Student: An arginine sits on a loop of the target, in a site otherwise rich in acidic residues. The target is YedF, a sulfurtransferase-like selenium metabolism protein from Bacillota, or possibly one domain of it: MFNQKNESAVTAWATGLQTVVALGSDTMGAGDDQLGRVLMKSFLYTLTQLHCQPEALVLYNSAVKLAEEGAESVEDLRKLEEQGIRILVCGTCLNYFELTDRLAAGRVSNMYEITETLHAAGSVIRP

The starting binder is an antibody Fv: VH: EVQLVESGGGLVQPGGSLRLSCAASGFTFSYYVMNWVRQAPGKGLEWVGFIRSKTKGETTEYSTSVKGRFTISRDNSKNTLYLQMNSLRAEDTAVYYCAREGGGRTLKFWGQGTLVTVSS VL: DIQMTQSPSSLSASVGDRVTITCRASSSVKGVHWYQQKPGKAPKLLIYDTSRLQSGVPSRFSGSGSGTDYTLTISSLQPEDFATYYCQQRSDGTNTFGQGTKLEIK

Backbone model:
Amino acid sequence: MFNQKNESAVTAWATGLQTVVALGSDTMGAGDDQLGRVLMKSFLYTLTQLHCQPEALVLYNSAVKLAEEGAESVEDLRKLEEQGIRILVCGTCLNYFELTDRLAAGRVSNMYEITETLHAAGSVIRP
Amino acid sequence: EVQLVESGGGLVQPGGSLRLSCAASGFTFSYYVMNWVRQAPGKGLEWVGFIRSKTKGETTEYSTSVKGRFTISRDNSKNTLYLQMNSLRAEDTAVYYCAREGGGRTLKFWGQGTLVTVSS
Amino acid sequence: DIQMTQSPSSLSASVGDRVTITCRASSSVKGVHWYQQKPGKAPKLLIYDTSRLQSGVPSRFSGSGSGTDYTLTISSLQPEDFATYYCQQRSDGTNTFGQGTKLEIK
Repeated sequence: MFNQKNESAVTAWATGLQTVVALGSDTMGAGDDQLGRVLMKSFLYTLTQLHCQPEALVLYNSAVKLAEEGAESVEDLRKLEEQGIRILVCGTCLNYFELTDRLAAGRVSNMYEITETLHAAGSVIRP
Repeated sequence: EVQLVESGGGLVQPGGSLRLSCAASGFTFSYYVMNWVRQAPGKGLEWVGFIRSKTKGETTEYSTSVKGRFTISRDNSKNTLYLQMNSLRAEDTAVYYCAREGGGRTLKFWGQGTLVTVSS
Repeated sequence: DIQMTQSPSSLSASVGDRVTITCRASSSVKGVHWYQQKPGKAPKLLIYDTSRLQSGVPSRFSGSGSGTDYTLTISSLQPEDFATYYCQQRSDGTNTFGQGTKLEIK
């Protein structure tokens, strides 16, 4: 398990193949919003527990609210950062929601960097 | 489960001082903005002030009704929020709640409150 | 400071009724939160960011509005909904509550 996680990350990086999680909403899936928020919390927690973790998360649109001060997801997002996973948060989106001063996890990014990260990914997970 | 427990309320004379504490558990205390809200008997809710998280420098903001008399502080090693109240007045009589912010600057988690009575 | 004015200040209604409580800001705000408070208890968050239901809140509660005018609606009143309701504005770094609306069940 530990060896598989390390080999996946190293292999993806060495060959330009990497797993990136793209979050475009603060809900996982579409349908029921309350359930979608519960699922997103569970998904982020599960990412902290996986042996084979993504190299990066990119957050845009309402997903930037996941990184806002007070959000339930902040604890898991900060744990992912501590584990070495990059978390890129759309600056335009933060500005739109008036959250620029309230970012509590990840770092402010722009659409160029986010697009480049997605384009260079070997695998993109969009839950 | 998030728990917040206020303490330190009581009877105090006008012009006096009192320090309230709020013991927090069930979350990483230093990550969150913490608020004080009060409610005079039979009246509505009145925001008192907040203190920002550790990463935002633990800066404070106050309502105009208490600014200059009240000081909010926190001890992240003890998971404790404080309200130092000085120059107390009769109109400061209230139940004082501590509350943790959720997303959107909501007051998502509340304690049960502690009563402060300012009376001669 | 932005003033938040709730209407009505109190109302009586029967189980099954549709109830609407309004909150008006003195100037435009980005949204409001709604809280329920029962006697002797701390407030409980019901709705945040104008229309988003807090986890565990029944779907009979809903919120709407923009600018200066916001509403909380209970579509089919239940006995446990007897309480005082507060709106709170979240704008410009200030926190201001409305004066409250007391809902009494007939």

Tutor: That is target Arg102, numbering each chain sequentially, antibody chains included. All structures here, and all gains, losses and ties, are computational estimates rather than measurements.

Student: The first trial puts glutamine in place of heavy Gly104, whose backbone in CDR-H3 hydrogen-bonds to target Glu68. Is the interaction likely to be reinforced?

Tutor: No, likely left as is. Glutamine keeps the backbone bond and adds a side-chain bond to Glu68, which may only repay the cost of ordering a flexible side chain. The starting design remains the baseline.

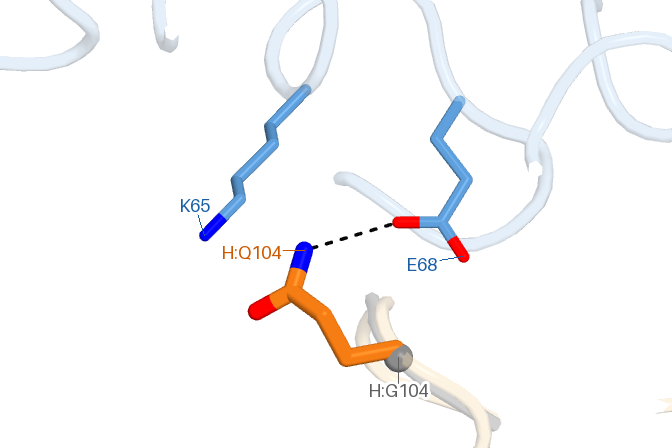
Glutamine in place of heavy Gly104 near target Lys65 and Glu68, with the old residue gray, the new one orange and the target's residues blue. In every panel, a dashed line is a polar contact in that particular model; the text counts only contacts that most of the models share.

Student: Heavy Tyr31, in CDR-H1, rests against Glu75 and Arg78 on a target helix. In the model, does alanine there tighten or loosen the complex?

Tutor: It loosens the modelled complex, so tyrosine stays. No reliable pose emerges, but a methyl group is probably too small to cover that surface.

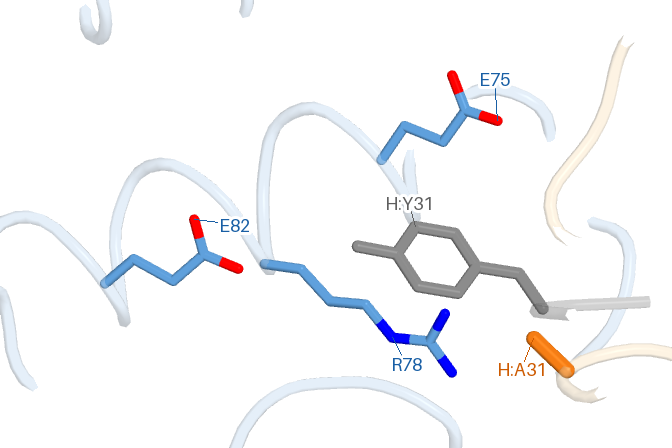
Alanine in place of heavy Tyr31, with target Glu75, Arg78 and Glu82.

Student: Heavy Arg105, in CDR-H3, lies against target Arg102 despite their like charges. Is glutamate in its place bad news for binding?

Tutor: Yes, very bad news in the prediction, and the swap is dropped. The pose is too uncertain to show why. Arginines can stack their flat ends together, and glutamate may forfeit that while bringing negative charge toward an acidic site.

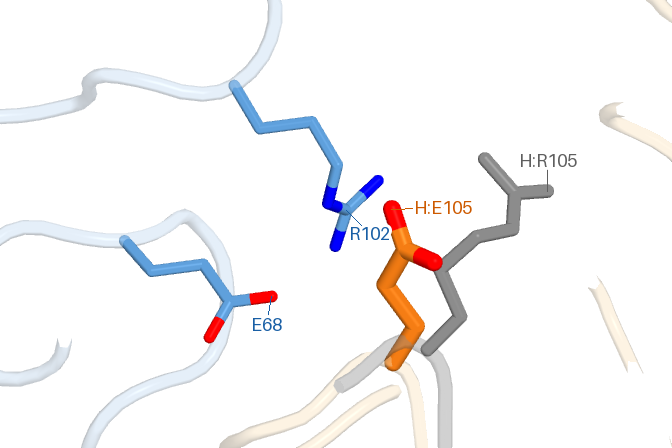
Glutamate in place of heavy Arg105, laid onto the baseline's pose, with target Glu68 and Arg102.

Student: Heavy Thr55, in CDR-H2, only grazes target Arg78. Is aspartate there likely to reinforce the interaction?

Tutor: Yes, likely reinforced. Aspartate forms a salt bridge with Arg78, which plausibly turns a marginal contact into a useful one. This becomes the baseline.

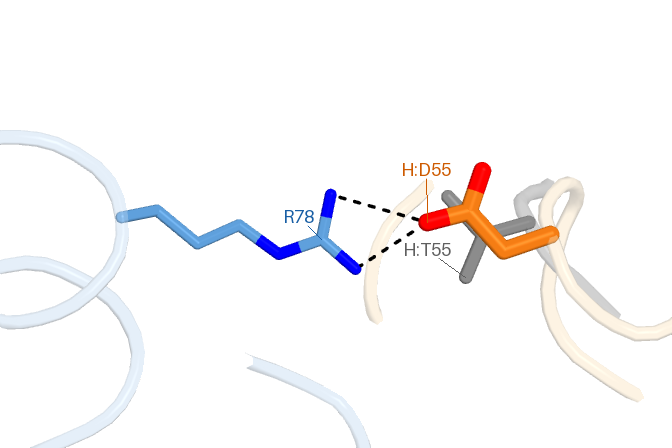
Aspartate in place of heavy Thr55, with target Arg78.

Student: Next come glutamines in place of heavy Lys56 and Lys108, and arginine in place of light Ser91. Lys56 lies against target Glu69 and Arg102 and hydrogen-bonds to the backbone of Leu103. Lys108 pairs with target Glu72, and Ser91 has no lasting contact. Tighter or looser?

Tutor: Much looser in the model, so none is kept. There is no dependable pose. Removing two positive charges facing acidic loops could hurt, but this trial cannot single out a swap.

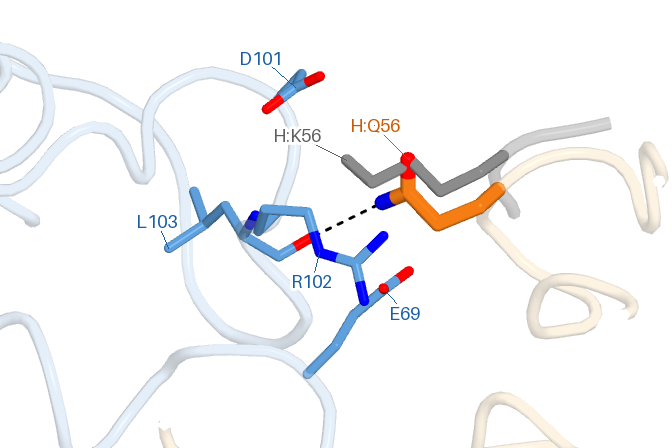
Glutamine in place of heavy Lys56, with target Glu69, Asp101, Arg102 and Leu103.

Student: Heavy Gly102, in CDR-H3, brushes target Glu69, Gly70, Ala71 and Arg102. Is arginine in its place bad news?

Tutor: Yes, predicted binding suffers greatly, and glycine stays. Without a trustworthy pose, I can only infer that a long side chain has no room there, or that the loop needs glycine's flexibility.

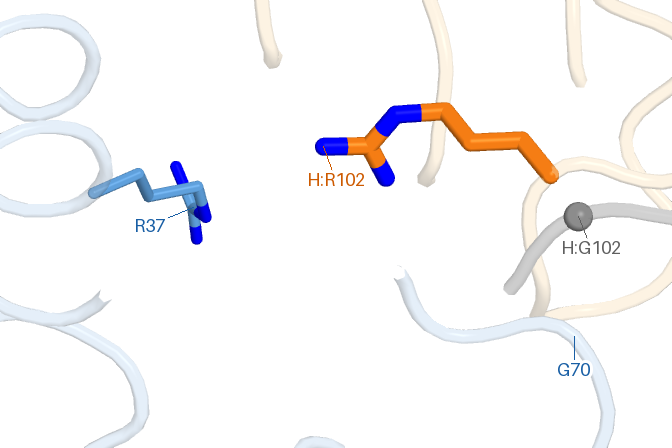
Arginine in place of heavy Gly102, with target Arg37 and Gly70.

Student: Now histidine in place of heavy Phe27, phenylalanine in place of heavy Gly104, and lysine in place of light Arg52. Phe27 grazes target Glu75, and Gly104 has its bond to Glu68. Arg52, in CDR-L2, pairs with target Asp26 near the positive Arg37 and Lys65. Is the interaction likely reinforced?

Tutor: No, likely undermined, and the baseline holds. His27 still grazes Glu75, while Phe104 keeps the backbone bond and leans on Lys65. Lys52 loses the salt bridge but remains near Lys65. Any of the three could contribute.

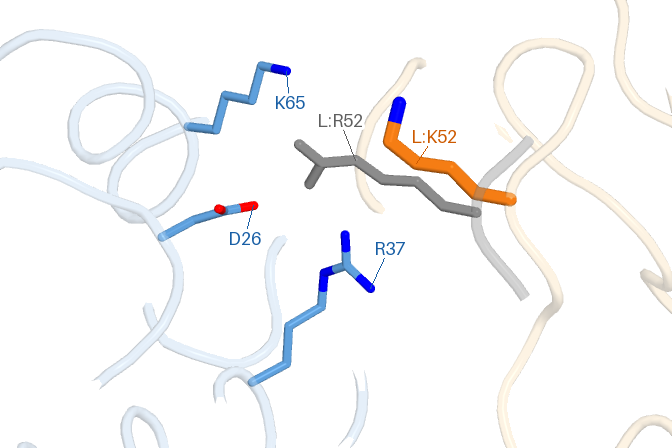
Lysine in place of light Arg52, with target Asp26, Arg37 and Lys65.

Student: What about histidine alone in place of heavy Gly104, with its backbone bond to target Glu68? Does the complex tighten or loosen?

Tutor: The modelled complex loosens, so glycine stays. Histidine keeps that bond and presses on target Lys65, as phenylalanine does. Since glutamine is tolerated, the trouble may be a rigid ring rather than any side chain at all.

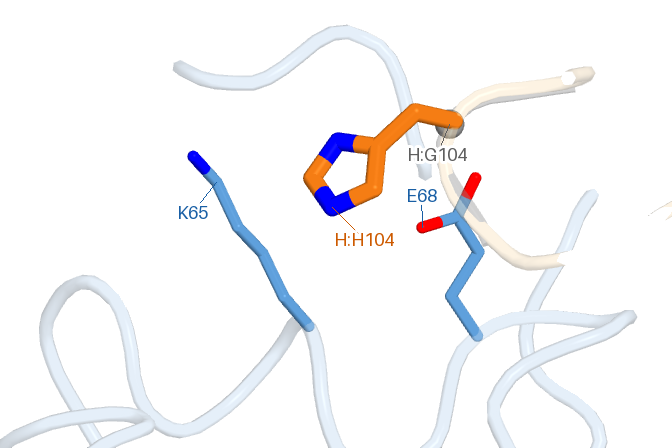
Histidine in place of heavy Gly104, with target Lys65 and Glu68.

Student: Is isoleucine in place of heavy Tyr31, which covers target Glu75 and Arg78, bad news?

Tutor: No, it's predicted good news, and the new baseline. Isoleucine keeps the Arg78 contact, though the Glu75 contact goes, as does the bond from heavy Thr28's backbone to Glu75. The contacts don't explain the gain. Perhaps a branched side chain fits Arg78's hydrocarbon stem better than tyrosine, while supplying bulk that alanine lacks.

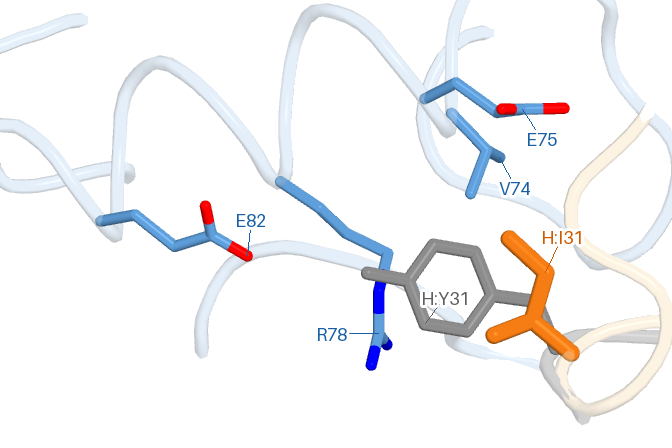
Isoleucine in place of heavy Tyr31, with target Val74, Glu75, Arg78 and Glu82.

Student: Next are serine in place of heavy Thr106, alanine in place of heavy Lys108, and threonine in place of light Asn95. Only Lys108 has a steady contact, its salt bridge with target Glu72. Are these likely to reinforce the interaction?

Tutor: Yes, likely reinforced, and all three enter the baseline. None of the new residues touches the target steadily, but heavy Thr28 regains its backbone bond to Glu75. The loops may settle differently. No single swap earns the credit, though the Glu72 bridge appears dispensable here.

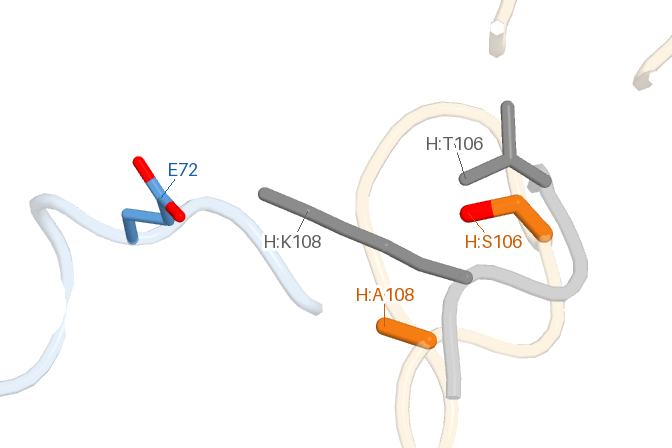
Alanine in place of heavy Lys108 and serine in place of heavy Thr106, with target Glu72.

Student: Heavy Lys56, in CDR-H2, now lies against target Arg102 and bonds to the backbone of Leu103. Does asparagine there tighten or loosen the complex?

Tutor: It loosens the modelled complex greatly, so lysine stays. Asparagine hydrogen-bonds to target Glu69 but loses both earlier contacts. Lysine's reach and charge probably matter, which also fits the earlier trial containing glutamine here.

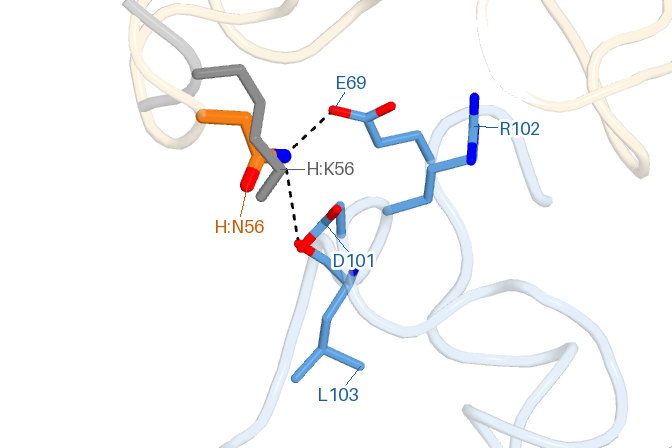
Asparagine in place of heavy Lys56, with target Glu69, Asp101, Arg102 and Leu103.

Student: Heavy Asp55 pairs with target Arg78. Is arginine in its place bad news?

Tutor: Yes, very bad news for predicted binding, and aspartate stays. Arginine rests on target Ala104 and bonds to its backbone, while heavy Lys56 gains a bond to the backbone of target Asp101. Apparently these cannot offset losing the salt bridge and putting positive charge near Arg78.

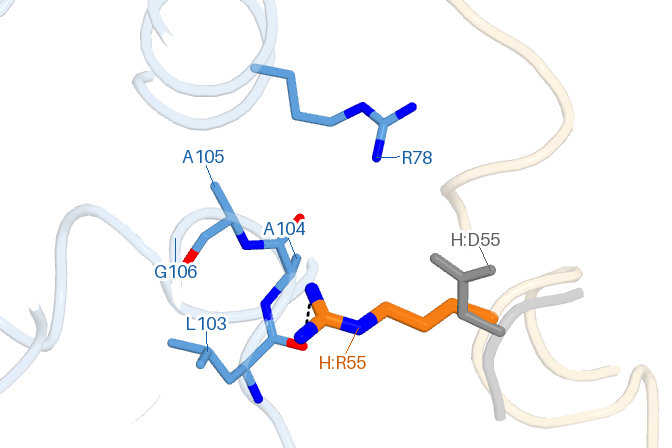
Arginine in place of heavy Asp55, with target Arg78, Leu103, Ala104, Ala105 and Gly106.

Student: Light Arg52 pairs with target Asp26, rests on Arg37 and sits near Lys65. Is isoleucine there likely to reinforce the interaction?

Tutor: No, likely left as is, and the baseline stands. Isoleucine still rests on Arg37, shedding both the salt bridge and the repulsion, which may cancel. Lysine, by contrast, retains some repulsion without the bridge. Elsewhere, heavy Lys56 leaves target Arg102, and heavy Gly103 loses its backbone bond to target Gly70.

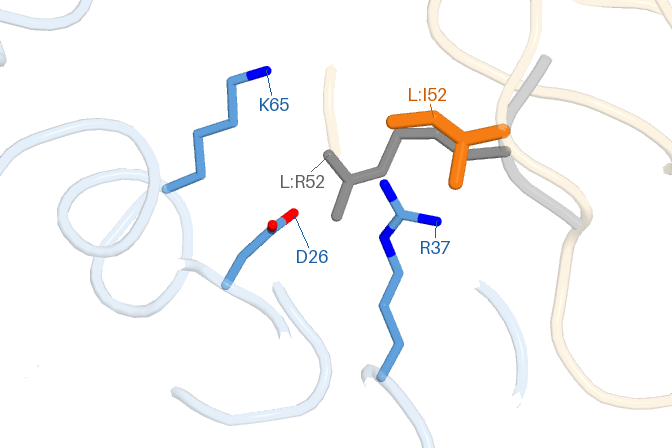
Isoleucine in place of light Arg52, with target Asp26, Arg37 and Lys65.

Student: Heavy Glu101, in CDR-H3, forms a salt bridge with target Arg102. Does lysine in its place tighten or loosen the complex?

Tutor: It loosens the modelled complex sharply, and glutamate stays. Lysine merely brushes target Gly70. Arg102 pairs with light Asp92 instead, but loses heavy Lys56 and sits near the positive heavy Arg52. Heavy Arg105 gains a bond to the backbone of target Glu98. Glutamate probably anchors Arg102 among the binder's many positive charges.

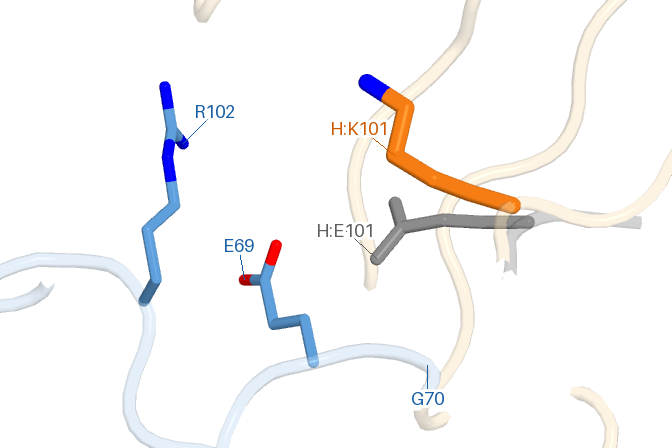
Lysine in place of heavy Glu101, with target Glu69, Gly70 and Arg102.

Student: Which design is best overall?

Tutor: The one with heavy Ile31, Asp55, Ser106 and Ala108 and light Thr95. It has a confidently modelled interface and is predicted to bind far better than the start: VH: EVQLVESGGGLVQPGGSLRLSCAASGFTFSIYVMNWVRQAPGKGLEWVGFIRSKDKGETTEYSTSVKGRFTISRDNSKNTLYLQMNSLRAEDTAVYYCAREGGGRSLAFWGQGTLVTVSS VL: DIQMTQSPSSLSASVGDRVTITCRASSSVKGVHWYQQKPGKAPKLLIYDTSRLQSGVPSRFSGSGSGTDYTLTISSLQPEDFATYYCQQRSDGTTTFGQGTKLEIK

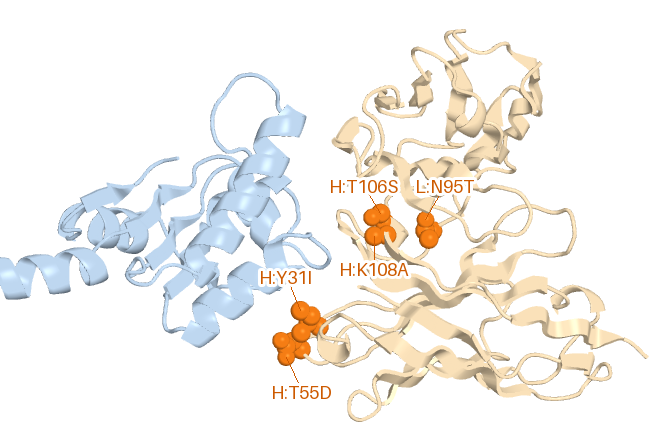
The final complex, with the target pale blue, the binder pale orange and side chains that differ from the start as orange spheres.

Student: So what does this target want from a binder?

Tutor: The predictions favor an acidic partner for each of two target arginines: heavy Glu101 for Arg102 and heavy Asp55 for Arg78. Around Arg102 they also favor long, positive side chains at heavy 56 and 105, and against Arg78 a branched hydrophobic one at heavy 31. Heavy Thr28 and Tyr32 hydrogen-bond to target Glu75, and light Lys30 pairs with target Glu98, though these positions go untested.

Heavy glycines 102 to 104 lie close along the target loop from Glu68 to Ala71, where the predictions disfavor arginine at 102 and a ring at 104. They also advise against reversing the charge at heavy 55, 101 or 105, shortening heavy 56 to asparagine, or trimming heavy 31 to alanine. The salt bridges to target Asp26 and Glu72 look expendable, so each charge is best judged together with its neighbors.